Scientist: The target is an ArsR family transcriptional regulator from a Hadesarchaea archaeon.
Target sequence: MGGMRKKALWLIFQEKPSRLLLFLKETGKKVYQTEISKKIDATFAHTLRILENMEKAGLIRSEKEGKVKYIYLTDVGSEVAAQIETIRRLIEISEIEQKITNIYESTVRGKLPTEIDREAVKREYIGLKRKLATFFSDPNHFIALKSRKVAAKIDMILAEVLGLPPGTEFTLQE
Starting minibinder: MTEEEKKAARDQLKLLKILFQLFGGGMDPKVKKAMKEIIDVNAPKVDEEFLEEMQELKDALFS

Colleague: All structures and binding outcomes here are computed, not observed.

Scientist: In the first trial, does Q21D+L22F sacrifice binding strength?

Colleague: No, predicted strength improves, and this becomes the parent sequence. In the binder's first helix, L22 only grazes target L59, whereas F22 rests against target P17, N53, M54 and L59. The ring probably fills a largely nonpolar site that leucine underfills. Binder position 21 has no lasting contact either way, though the two mutations aren't tested separately.

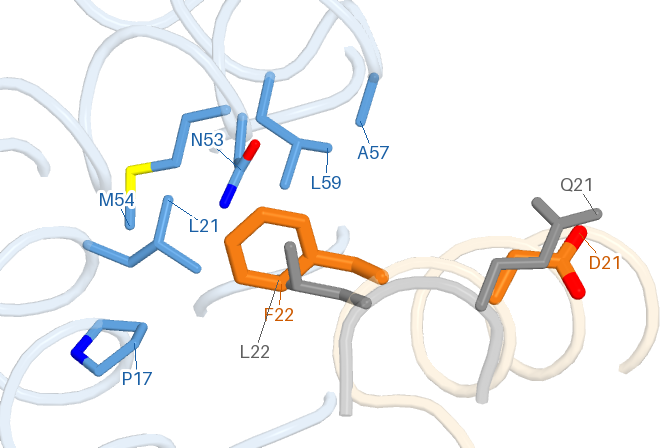
L22F and Q21D near target P17, N53, M54 and L59, with old side chains gray, new ones orange and target residues blue. Dashes in these pictures mark polar contacts in a single prediction; some don't hold up in repeat predictions, and the text doesn't count them.

Scientist: Would I38L make the binder better?

Colleague: Probably, yes, and it is carried forward. In the second helix, I38 touches target I87 and L90; L38 keeps L90 and trades I87 for T86 and F142. The two side chains are the same size, so leucine's more distant branch point may simply suit this surface better.

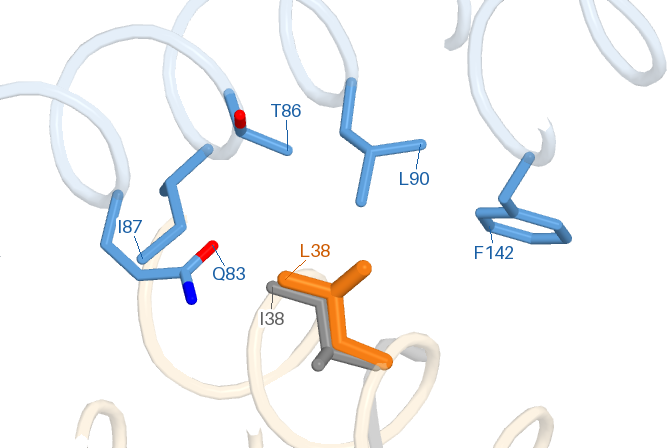
I38L beside target T86, I87, L90 and F142.

Scientist: True or false: relative to the parent sequence, V41F would favor binding.

Colleague: True, by prediction, so it stays. Farther along the second helix, V41 reaches only target F142, while F41 also reaches L145. A larger aromatic side chain plausibly buries more of this hydrophobic patch.

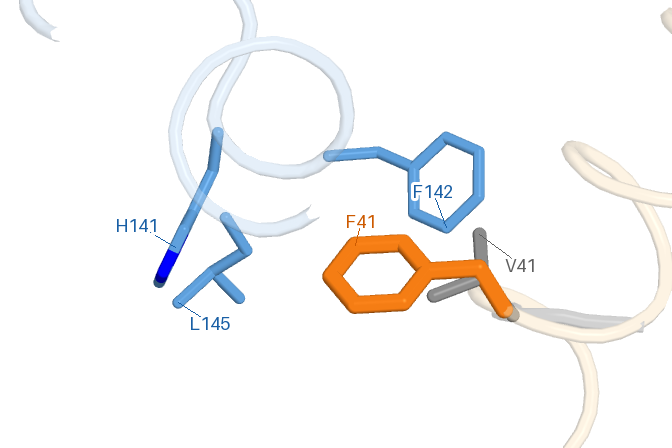
V41F with target H141, F142 and L145.

Scientist: How would M27I+V31A+E37Q change the binder's engagement with the target?

Colleague: It strengthens modelled engagement, and all three join the parent sequence. In the binder's loop, M27 just brushes target I12, while I27 settles against F13. In the second helix, A31 keeps target F13 but gives up valine's contacts with I12 and I87. Q37 loses the salt bridge to target K146, retains F142 and adds L90. Binder G26 also gains a backbone hydrogen bond with target Q14. The loop may sit more snugly, but no single mutation can take the credit.

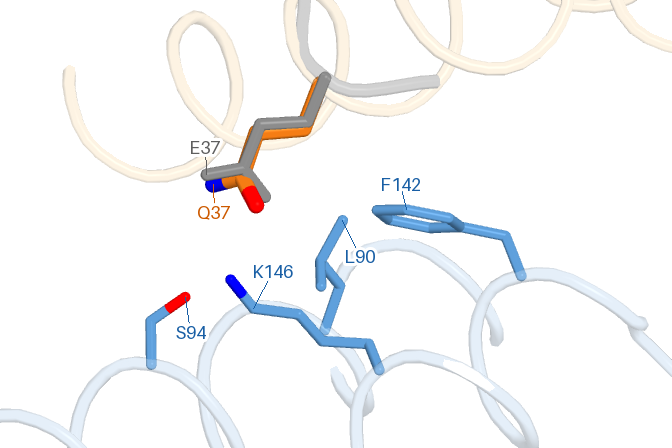
E37Q among target L90, S94, F142 and K146.

Scientist: Which direction does the affinity move with D28S?

Colleague: Nowhere; predicted affinity stays put, and D28 remains. Both versions of this loop residue lie against target I12 and share a backbone hydrogen bond with it. Serine adds hydrogen bonds to the backbone of target L11 and I12, perhaps only replacing bonds to water.

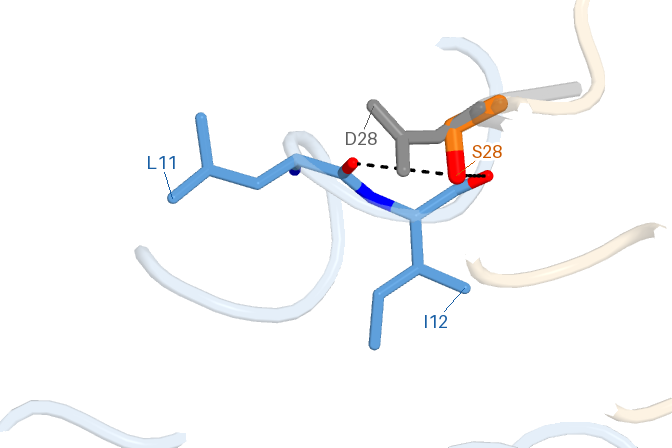
D28S next to target L11 and I12.

Scientist: Does K14L sacrifice binding strength?

Colleague: No, computed strength is preserved, but without a gain the parent sequence stands. Neither lysine nor leucine at this first-helix position keeps contact with the target, so the added hydrophobic surface has no target partner.

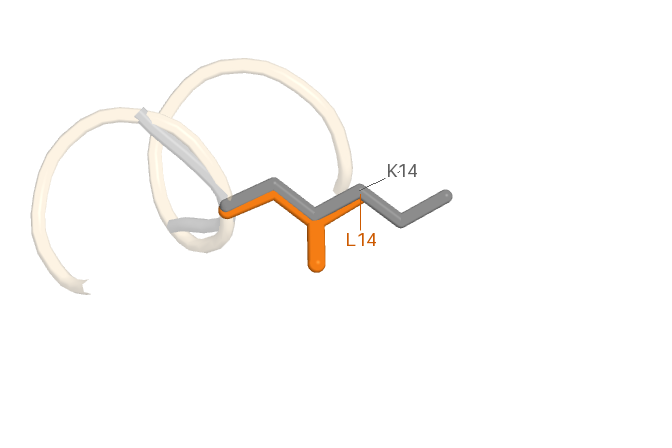
K14L, with no target residue near enough to be drawn.

Scientist: Would A31R make the binder better?

Colleague: Probably not; it looks far worse and is dropped. A31 sits against target F13, whereas arginine touches I87 instead. Binder I27 also loses target F13, binder F23 loses I84, and the backbone bond from binder G26 to target Q14 disappears. A long, charged side chain seems to disturb a nonpolar spot that accommodates alanine or valine.

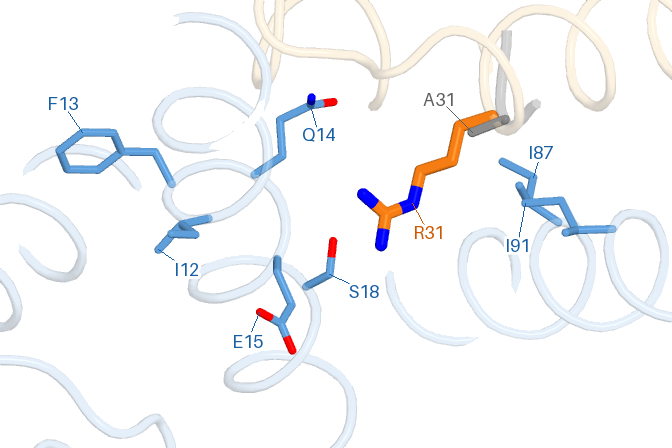
A31R amid target I12, F13, Q14 and I87.

Scientist: True or false: Q12L+F23Q would favor binding.

Colleague: False; it is predicted to disfavor binding heavily, and is discarded. No reliable bound arrangement emerges, so I can only describe what is removed from the first helix. Binder Q12 hydrogen-bonds to target Q83 and N140, which a leucine side chain cannot do. Binder F23 nestles among target F13, Q14, P17, L21 and I84, mostly nonpolar surroundings that should suit glutamine poorly. Either loss, or both, could be responsible.

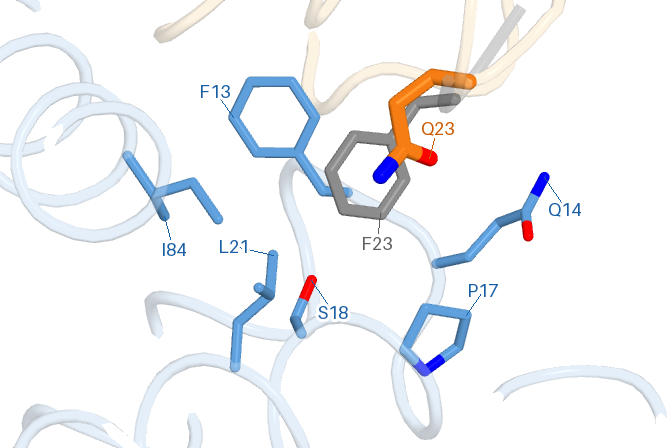
F23Q, overlaid on the parent sequence's pose, with target F13, Q14, P17, L21 and I84.

Scientist: How would M1P+L15A change engagement?

Colleague: It leaves predicted engagement about the same, so neither is kept. The binder's first residue has no stable target contact as methionine or proline. In the first helix, L15 leans on target E79, and A15 touches both E79 and Q83. Leucine's bulk apparently earns little beside these polar residues.

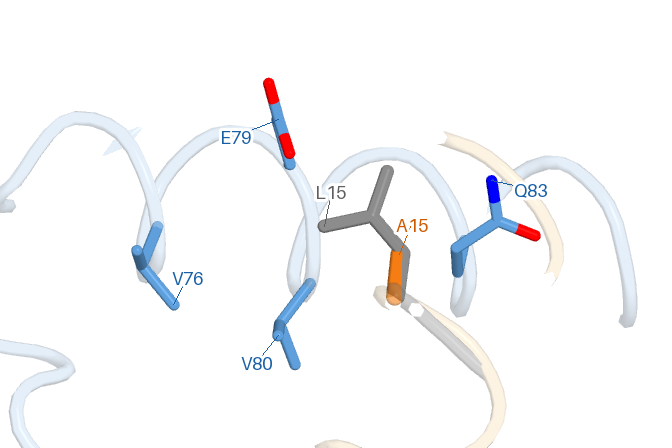
L15A facing target V76, E79, V80 and Q83.

Scientist: Which way does affinity move with Q37E+F41W?

Colleague: Essentially nowhere in the predictions, and the parent sequence holds. E37 restores the salt bridge to target K146 but loses L90. W41 keeps target F142 and L145 while losing H141. Both may be acceptable substitutes, or a gain from one may mask a loss from the other.

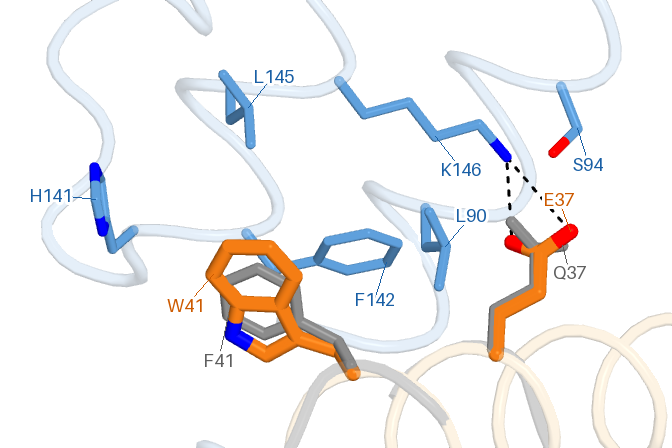
Q37E and F41W with target L90, H141, F142, L145 and K146.

Scientist: Does R10K+I18A+D28S sacrifice binding strength?

Colleague: No, modelled strength is preserved, though nothing is adopted. Binder position 10, in the first helix, has no persistent target contact before or after. Shrinking I18 in that helix leaves only a glancing touch on target V80, and S28 keeps the loop's backbone bond to target I12. The V80 contact therefore seems dispensable, at least in this combination.

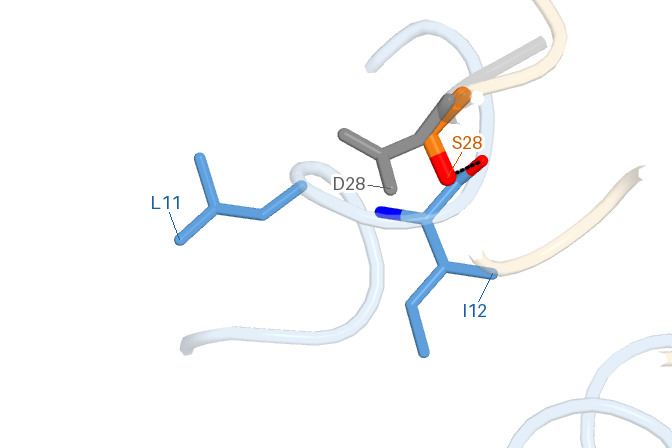
D28S alongside target L11 and I12.

Scientist: Would F22Y+A34V+F41L make the binder better?

Colleague: Probably not; it looks much worse and is set aside. Y22 keeps phenylalanine's contacts and adds target A57, but brings a hydroxyl into a largely nonpolar site. In the second helix, A34 touches only target L90, while V34 also meets I87 and I91, possibly crowding them. L41 keeps target F142 but loses H141 and L145. This trial alone cannot divide the blame.

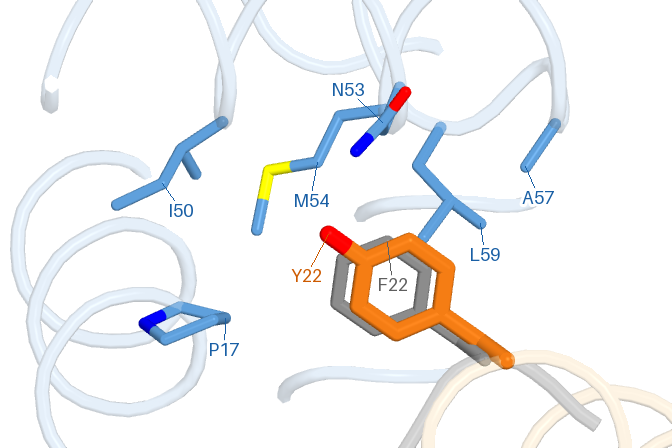
F22Y near target P17, N53, M54, A57 and L59.

Scientist: True or false: F41L alone would favor binding.

Colleague: False; it is expected to disfavor binding, so F41 stays. Leucine again reaches only target F142, as valine did, and binder Q37 loses target L90 and F142. That supports a need for a large ring here. The drop is smaller than in the previous trial, suggesting that F22Y, A34V or both add a cost there.

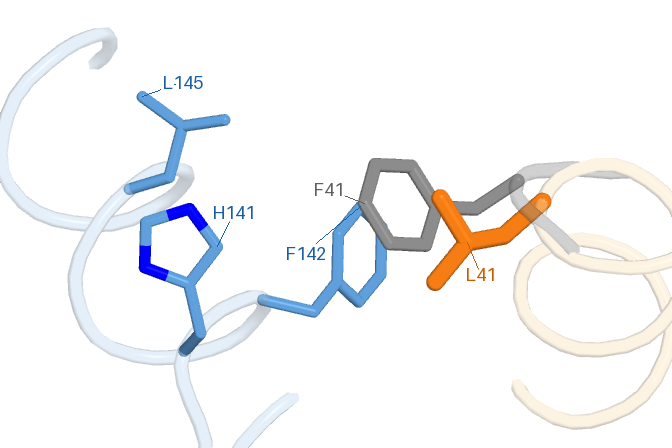
F41L against target H141, F142 and L145.

Scientist: How would G26K change engagement?

Colleague: Computed engagement is effectively unchanged, and glycine stays. The binder's loop loses its backbone hydrogen bond with target Q14, but lysine lies against that same residue. One interaction may compensate for the other.

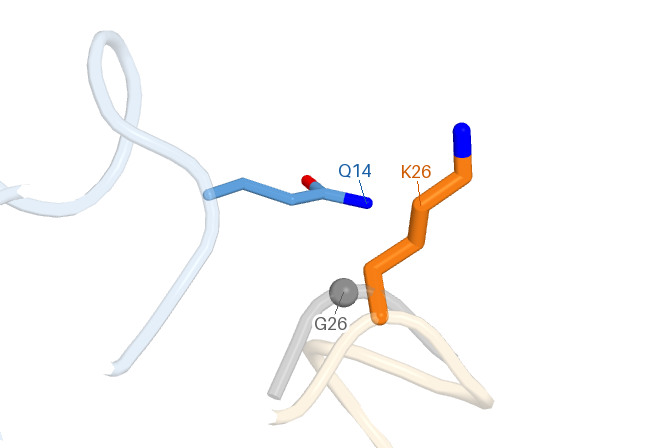
G26K beside target Q14.

Scientist: Where does affinity go with L15A alone?

Colleague: It is predicted to stay level, so the parent sequence keeps leucine. Alanine still touches target E79. Hydrogen bonds from binder Q12 to target N140 and from binder G26 to target Q14 drop out without evident cost, so neither appears essential.

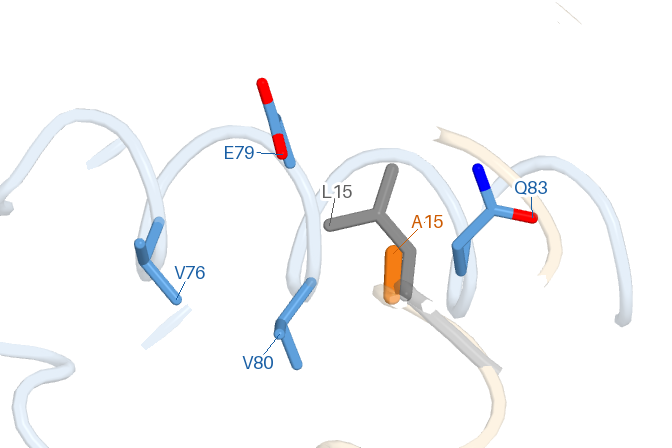
L15A near target V76, E79, V80 and Q83.

Scientist: Does L38A sacrifice binding strength?

Colleague: Yes, a great deal of predicted strength is lost, and the mutation is rejected. Binder L38 spans target L90 and F142; with alanine, no trustworthy binding mode is found. A methyl group presumably leaves a gap that leucine, or less well isoleucine, can fill.

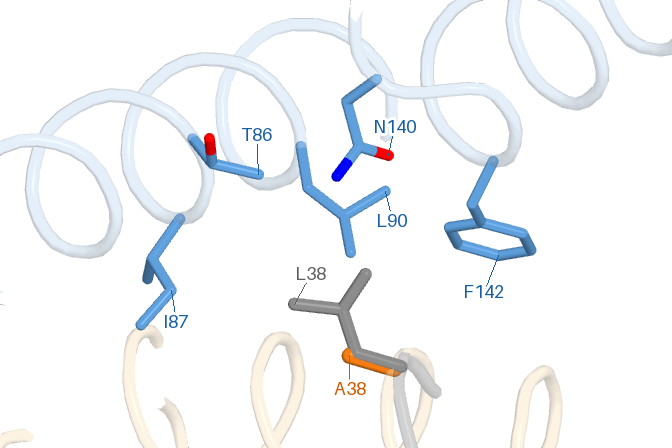
L38A, overlaid on the parent sequence's pose, with target T86, I87, L90 and F142.

Scientist: Would I27A make the binder better?

Colleague: Probably not; it looks worse, so I27 is retained. Isoleucine presses against target F13, which alanine hardly reaches, and binder G26 loses its backbone bond to target Q14. Since that bond can go without penalty in other trials, the lost hydrophobic contact is the likelier cause.

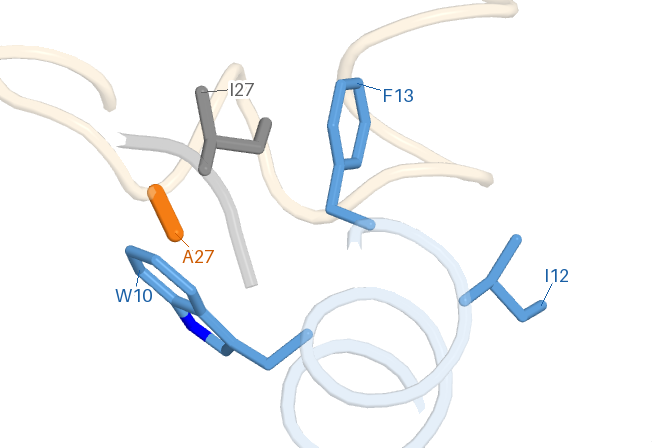
I27A with target W10, I12 and F13.

Scientist: Which design comes out best overall?

Colleague: The one from the fourth trial, carrying Q21D+L22F+M27I+V31A+E37Q+I38L+V41F. It is predicted to bind far better than the starting design, with a confidently modelled interface.
Final sequence: MTEEEKKAARDQLKLLKILFDFFGGGIDPKAKKAMKQLIDFNAPKVDEEFLEEMQELKDALFS

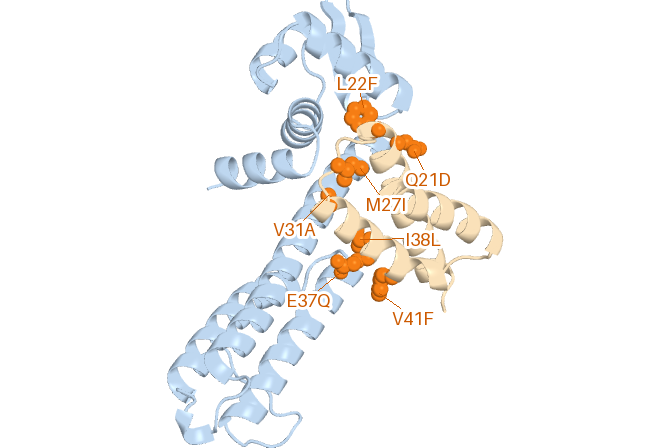
The whole final complex, with the target pale blue, the binder pale orange and side chains that differ from the start as orange spheres.

Scientist: So what does this target want from a binder?

Colleague: The predictions favor well-fitted hydrophobic side chains in two areas. Around target F13, P17, M54 and L59, they favor isoleucine at binder position 27, a small nonpolar residue at 31 and, on evidence from combined mutations, phenylalanine at 22 and 23. Around target L90, F142 and L145, they favor leucine at binder position 38 and a large aromatic at 41.

Among polar contacts, binder Q12 bonds to target Q83 and binder K30 pairs with target E95, though neither is tested alone. Binder positions 14, 15, 26 and 28 tolerate the changes tried, and extra hydrogen bonds or a restored salt bridge bring no clear predicted gain. The predictions argue against shrinking 27, 38 or 41, placing arginine at 31, replacing Q12 and F23 together with leucine and glutamine, and probably combining tyrosine at 22 with valine at 34.